# Side-chain replacements in a nanobody against Regulator of sigma D

The target is Regulator of sigma D from Sodalis glossinidius.

Target sequence: MLNQLENLAKCVGGNNELIDQWLQARKGLLVAYYHLIGLKPNKEKHTPLDEEALDAFCHQLVDYLSAGHFLVYDSIVPEGESSSTLTYSGLQENTQQIMALYDSHLENAIDHDNYLSFQEALSGVGEALATRFVLEDKLIQQAME

Starting nanobody, numbered sequentially along the chain: QVQLVESGGGVVQPGRSLRLSCAASGFDFSRAILGWYRQAPGKQRELVARIGRRSGSTNYADSVKGRFTISRDNSKNTMYLQMNSLKPEDTAVYYCAALDISEEYEVRSYWGQGTQVTVSS

In silico complex, binder last:
């Protein structure tokens, strides 16, 4: 227990800036998501999509996923033994799920006028993000233990 | 098997331009999200620019926005970074990176070995 607390403090100190920047990006992503959802005040109304809000969300989404895989997960997953963790495998599957929704329904939503598909994809991405954050928090907690 | 090879780095005067290239092999380049990262001595590696896999949507760090342009040529499996109006603060090792997103196997990230860019004051 004491050695684990010392390891957690050492790990946090060594990766603190990276994890802080990453969690700041998560906040920004959630703000962008709720802003985009908030610009649809009535589900039955046919209000136009806000191109700026959609673009901001999509950019932050891709950046968040990329930062995780490029920088963060490799930094906090121990080499060799952690490559088989269910949490890490779950994050890879979650990325595939989100990117499928993104490619099919979000990237070109304005150009295609597919409002129903857009709403379903946006809801699906929101659910996938909630799942992702749980997995990411587990990964951080496991690296700290 | 997978290779990402950067080229085009060097020493230049402030205000000048460089163009970095990243030649890729061993994976499906067109389905990958691509990025340029840089690391100055004593600093953490940071995003410079990213380009999406299908539409080619781009994002840039605020410090390079308007000066740097990322692009990709899928027929040549090559990504580029055009760096204009270079500043001493741009001095770093520049890395290309690829996130290979497949439905058939796990998502994989790849890194190049890096190319040095030095902007002399």
């Amino acid at each position: 227990m004491l050695n684990q607390l010392e390891n957690l403090a050492k790990c946090v100190g060594g990766n603190n800036e990276l994890i802080d920047q990453w969690l700041q990006a998560r906040k920004g992503l959630l703000v962008a998501y709720y802003h985009l959802i908030g610009l649809k005040p009535n589900k039955e109304k046919h209000t136009p999509l806000d191109e700026e809000a959609l673009d901001a969300f999509c950019h932050q989404l891709v950046d968040y996923l990329s930062a995780g895989h490029f920088l963060v997960y490799d930094s906090i997953v121990p080499e060799g033994e952690s490559s088989s963790t269910l949490t890490y495998s779950g994050l890879q599957e979650n990325t595939q799920q989100i990117m499928a929704l993104y490619d099919s329904h979000l990237e070109n939503a304005i150009d295609h006028d597919n409002y129903l598909s857009f709403q379903e994809a946006l809801s699906g991405v929101g659910e996938a993000l909630a799942t992702r954050f749980v997995l990411e928090d587990k990964l951080i907690q496991q690296a700290m233990e | 098997q997978v290779q990402l090879v950067e080229s085009g780095g060097g020493v230049v005067q402030p205000g000048r331009s460089l163009r970095l290239s990243c030649a890729a092999s061993g994976f499906d380049f067109s389905r990958a999200i691509l990025g340029w990262y840089r690391q100055a001595p004593g600093k953490q590696r940071e995003l410079v620019a990213r380009i999406g896999r299908r539409s080619g949507s781009t994002n840039y760090a605020d410090s390079v926005k308007g000066r740097f342009t990322i692009s990709r040529d899928n027929s040549k499996n090559t990504m580029y970074l055009q760096m204009n109006s270079l500043k001493p603060e741009d001095t770093a090792v520049y890395y290309c990176a690829a996130l290979d997103i497949s439905e058939e196997y796990e998502v994989r990230s790849y890194w190049g070995q890096g190319t040095q860019v030095t902007v002399s004051s």

All structures and binding effects described here are computed predictions that await experimental testing.

## Step 1: L99T, V107H

With L99T and V107H, predicted binding deteriorates sharply relative to the starting design, which serves as the template until a variant improves on it. In the binder's CDR3, L99 rests against target H69 and F70, while V107 touches target H69, Q92, T95 and Q96. The variant has no reliable modelled position on the target. Both replacements add polarity, suggesting that this surface prefers nonpolar partners.

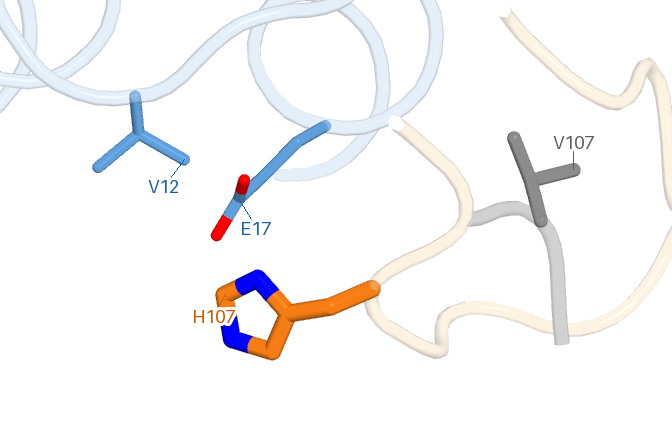
V107H near target V12 and E17, with the old binder overlaid on the new pose (old side chain gray, new orange, target residues blue). Only one of the repeated predictions is pictured each time, with dashes for its possible hydrogen bonds; a bond that most other predictions lack is treated as absent in the text.

## Step 2: R53H, T58S, N59S, E103V

Per the model, R53H, T58S, N59S and E103V together probably impair recognition, so the template stays. Binder position 53 trades its salt bridge to target D103 for a hydrogen bond. Binder S59 keeps the hydrogen bond to target D63 but now lies against target H59. Backbone hydrogen bonds appear at binder S58, I101 and V103 and vanish at S55, S102 and Y105, leaving no single evident cause.

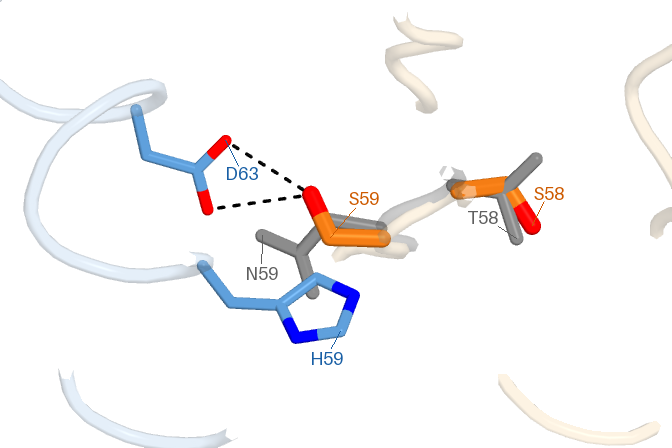
N59S and T58S with target H59 and D63.

## Step 3: R54N, N59H, L99D, E106Q

Carrying R54N, N59H, L99D and E106Q, the binder is expected to attach far less firmly, and the set is dropped. The original residues engage target D103, D63, the H69/F70 pair and Q92, respectively, whereas the variant cannot be placed with confidence. Burying aspartate against aromatic rings is a plausible penalty, although it is not tested alone.

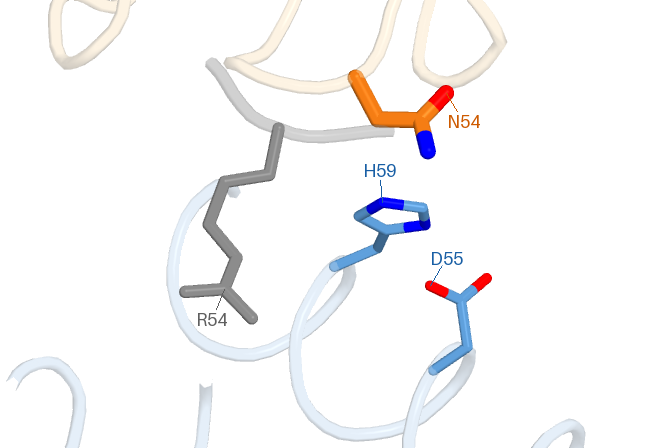
R54N near target D55 and H59, with the old binder overlaid on the new pose.

## Step 4: R53K, A98W, L99Q, S102L

R53K, A98W, L99Q and S102L leave the nanobody a much weaker predicted binder, and the template stands. The new contacts are too uncertain to interpret. Glutamine replaces the leucine beside target H69 and F70, and a bulky tryptophan replaces an alanine that only grazes F70, so either polarity or crowding could be responsible.

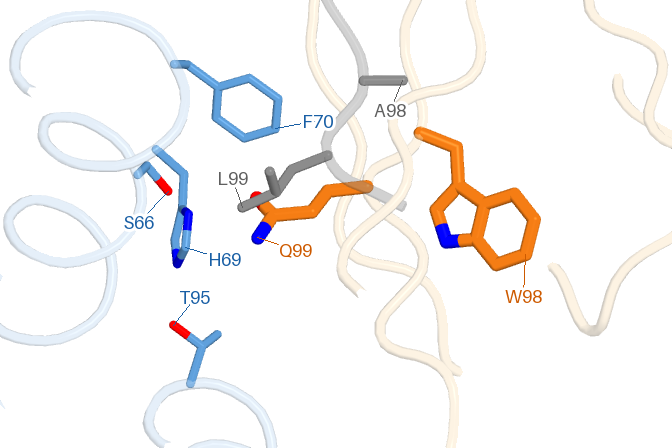
L99Q and A98W with target S66, H69, F70 and T95.

## Step 5: S55D, T58A, S102T, S109A

For S55D, T58A, S102T and S109A, the computed verdict is worse binding, and none is kept. Binder S55 hydrogen-bonds to target E107, but D55 finds no lasting partner, and neighbouring R54 loses its salt bridge to target D103. Repulsion from this acidic patch is a reasonable inference. Binder A109 preserves the contact with target F70.

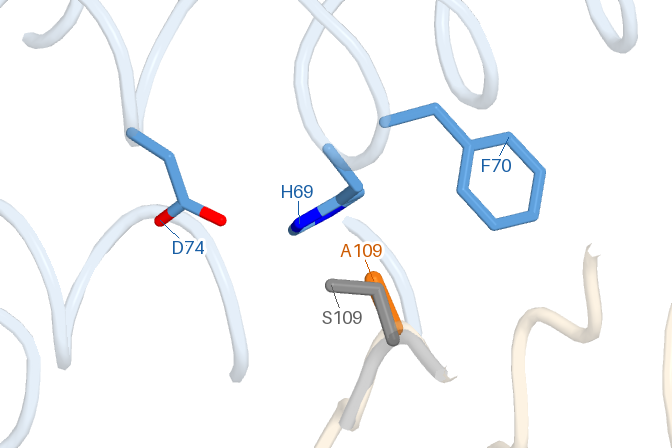
S109A with target H69, F70 and D74.

## Step 6: R53Y, Y105K

When R53Y and Y105K are applied, binding is predicted to weaken, so the template is unchanged. Binder Y53 lies against target D103 and hydrogen-bonds to it, but the salt bridges from both binder positions 53 and 54 disappear. Binder K105 retains the backbone hydrogen bond to target Q96. Lost charge pairing may matter in this setting, though the two replacements cannot be separated.

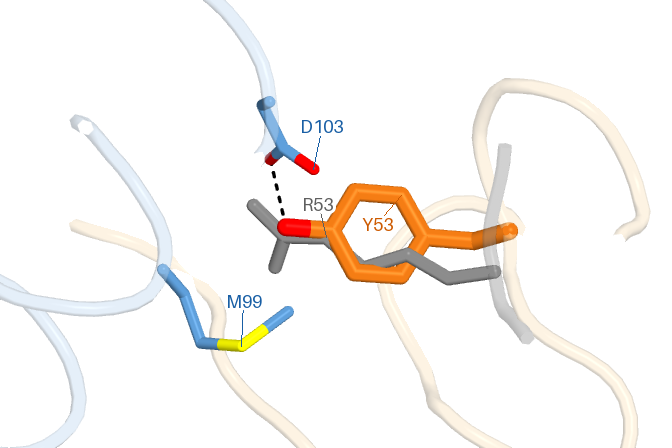
R53Y with target M99 and D103.

## Step 7: R53N, L99S, E106Q, V107S

With R53N, L99S, E106Q and V107S, modelled binding falls far below the template's, and the variant is set aside. No dependable complex emerges. Two small, polar serines presumably cannot cover the surface that binder L99 and V107 occupy around target H69, and asparagine cannot keep the salt bridge to target D103.

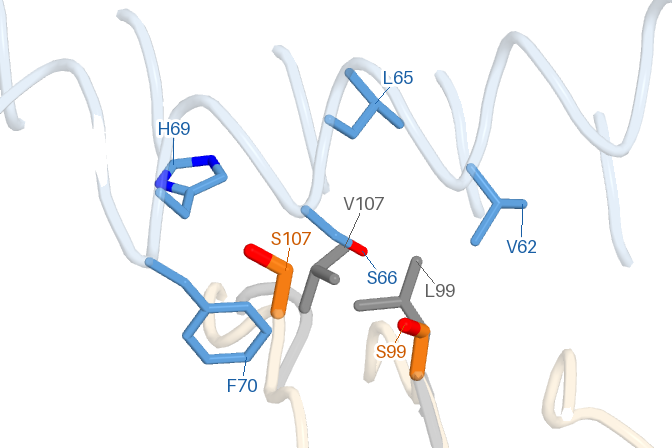
V107S and L99S near target V62, L65, S66, H69 and F70, with the old binder overlaid on the new pose.

## Step 8: S55D, L99V, S102T, E106P

According to the model, S55D, L99V, S102T and E106P severely impair recognition, and the template holds. The binding arrangement is again uncertain. Valine is nonpolar but may be too short to reach target H69 and F70 as leucine does. Every variant lacking binder L99 fares very poorly, although each also carries other replacements.

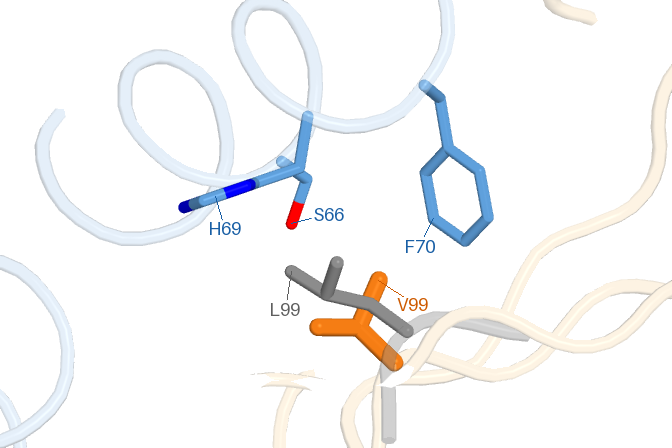
L99V with target S66, H69 and F70.

## Step 9: R54K, E106P

Carrying R54K and E106P, the binder is expected to attach slightly more firmly, and this variant becomes the template. Binder position 54 gives up its salt bridge to target D103 and settles against target E107. Binder P106 touches target E93 as well as the Q92 that glutamate reached. Proline may help by stiffening CDR3 or by removing a negative charge near target E93, but the gain belongs to the pair.

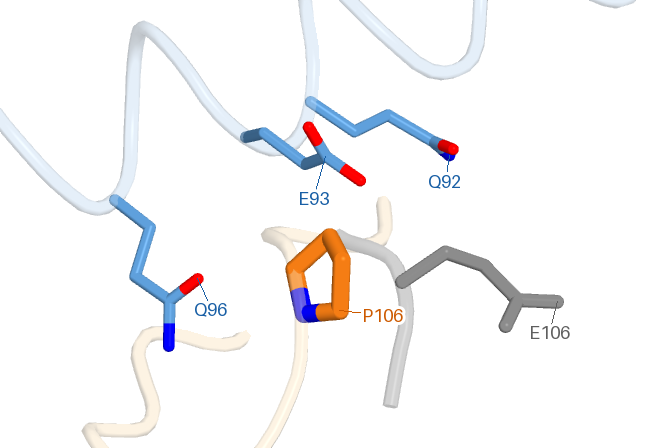
E106P with target Q92, E93 and Q96.

## Step 10: R53Y, I101V, Y105D, S109D

R53Y, I101V, Y105D and S109D leave the nanobody about as good a predicted binder, and they are not adopted. Binder Y53 exchanges the salt bridge to target D103 for a hydrogen bond and contact with target M99 and D103. Binder V101 and D105 maintain their predecessors' contacts. Binder D109 gains a hydrogen bond to target Y88 but sits near the like charge of target D74, effects that may cancel.

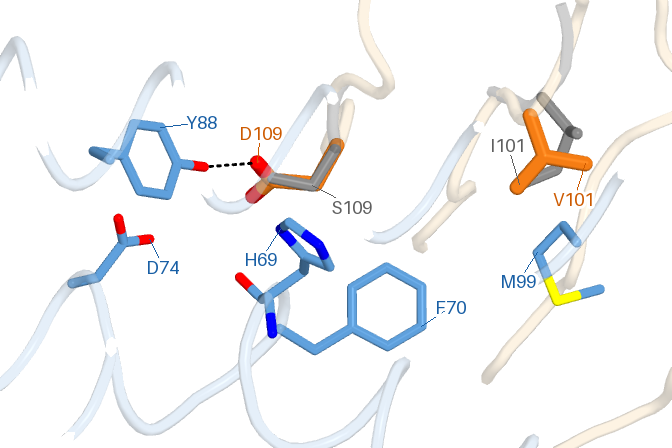
S109D and I101V with target H69, F70, D74, Y88 and M99.

## Step 11: R53Y, S109I

For R53Y and S109I, the computed verdict is roughly steady binding, so the template remains. Binder Y53 again lies across target M99 and D103, while I109 reaches target H69 in addition to F70. The broader packing may only just repay the lost salt bridge.

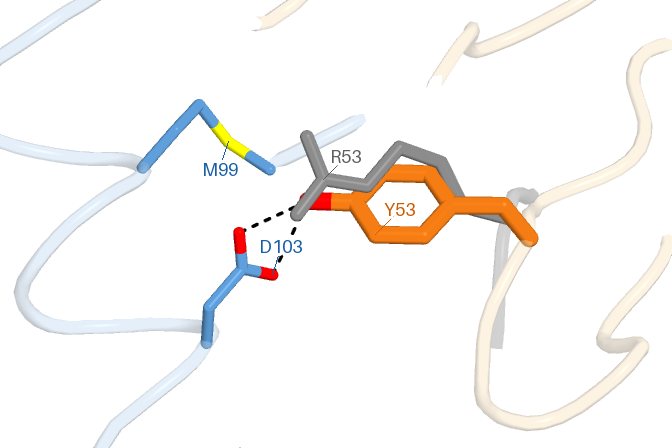
R53Y with target M99 and D103.

## Step 12: R53Y, I101V, E104D, S109I

When R53Y, I101V, E104D and S109I are applied, binding is predicted to strengthen, and all four enter the template. Binder Y53 behaves as in step 11, but I109 now spans target H69, F70 and Q92, and binder V107 regains its packing against target Q92.

Only I101V and E104D distinguish this variant from the previous one, yet their own contacts do not explain the gain: V101 still meets target M99, and D104 only brushes target Q96. The shorter side chains may let CDR3 seat more closely.

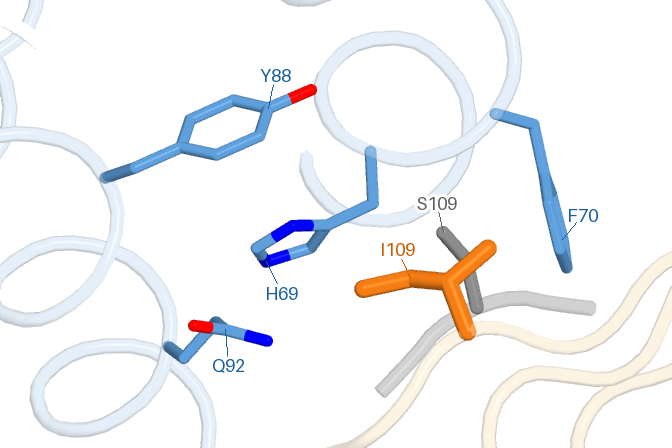
S109I with target H69, F70, Y88 and Q92.

## Step 13: A32S, G52L, Y105K, R108S

With A32S, G52L, Y105K and R108S, modelled binding improves on the template, and all four are carried forward. Where glycine had no stable contact, binder L52 meets target V62, while binder R50 withdraws from it. This pairing of aliphatic side chains is a plausible contributor, though it is not isolated. Binder S32 and S108 make little or no contact, and K105 loses the backbone hydrogen bond to target Q96.

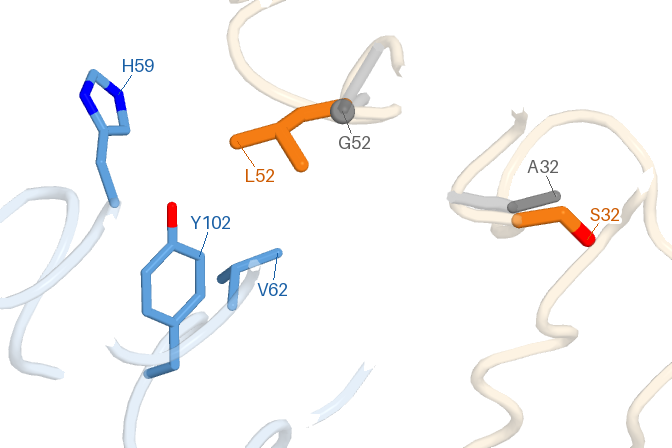
G52L and A32S with target H59, V62 and Y102.

## Step 14: D28T, R31S, V101T, I109P

Per the model, D28T, R31S, V101T and I109P leave recognition essentially intact, and the template is retained. Binder position 28 stays out of contact, and position 31 loses a salt bridge to target D103. Binder T101 still meets target M99, and P109 keeps target H69 and F70 while releasing Q92. New contacts from binder K54 and S55 to target D103 and E107 may compensate.

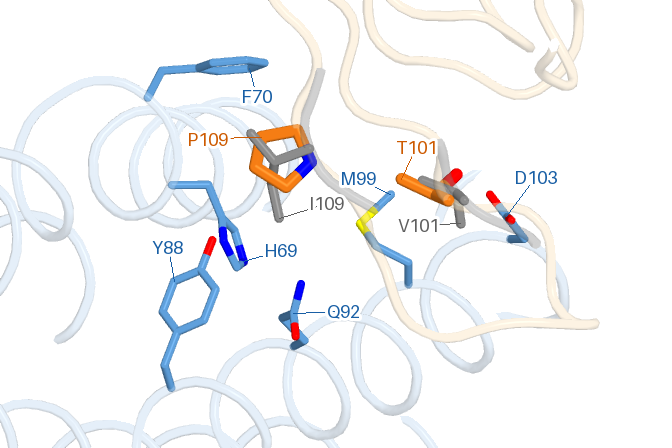
I109P and V101T with target H69, F70, Y88, Q92, M99 and D103.

## Step 15: Y53N, S55K, S57L, V107D

Carrying Y53N, S55K, S57L and V107D, the binder is expected to attach far less firmly, and the set is discarded. Binder L57 trades a hydrogen bond to target H59 for packing across target C58, H59, V62 and Y102, while binder K55 stays peripheral. However, binder N53 scarcely reaches target D103, and binder D107 loses valine's backbone hydrogen bonds to target Q92 and its packing against Q92, T95 and Q96. As in steps 1 and 7, a polar residue at binder position 107 is a likely liability.

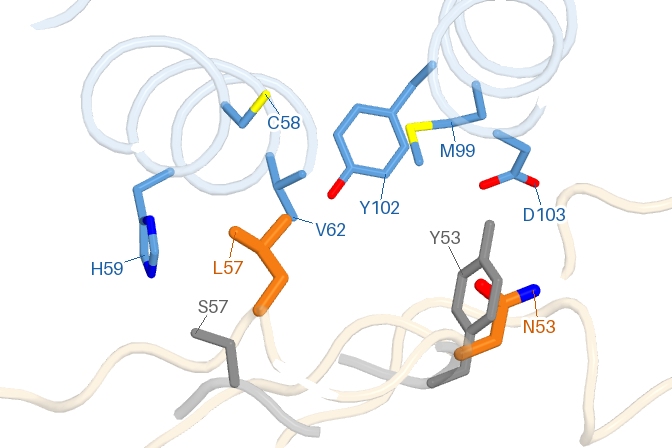
S57L and Y53N with target C58, H59, V62, M99, Y102 and D103.

## The resulting design

The best design is the step 13 variant, predicted to bind far better than the start. It carries A32S, G52L, R53Y, R54K, I101V, E104D, Y105K, E106P, R108S and S109I.

Final sequence: QVQLVESGGGVVQPGRSLRLSCAASGFDFSRSILGWYRQAPGKQRELVARILYKSGSTNYADSVKGRFTISRDNSKNTMYLQMNSLKPEDTAVYYCAALDVSEDKPVSIYWGQGTQVTVSS

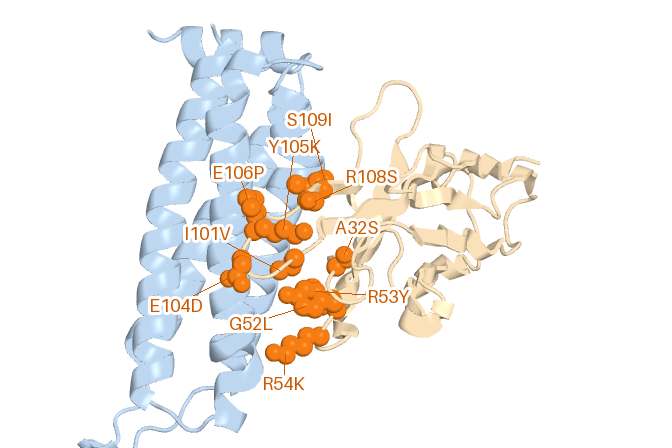
The whole final complex, with the target pale blue, the binder pale orange and side chains that differ from the start as orange spheres.

## What this target wants from a binder

The predictions favor nonpolar cover over target H69, F70 and L71, supplied by binder A97, L99 and I109 together with framework Y37 and W111. Alongside, they favor compact nonpolar residues, binder V101, P106 and V107, against the target helix from Q92 to M99. Binder L99 and V107 appear the most important to preserve, though neither is replaced alone, while positions 101 and 109 are more tolerant.

In CDR2, the favored design sets L52 against target V62, and R50 and N59 against target D63. Binder Y53 and K54 offer packing and hydrogen-bond donors to the acidic patch of target D103 and E107, although the tyrosine accompanies a gain only in one combination.

The predictions argue against shortening binder L99, placing polar or charged side chains at binder positions 99 and 107, and putting aspartate at binder position 55, opposite target E107.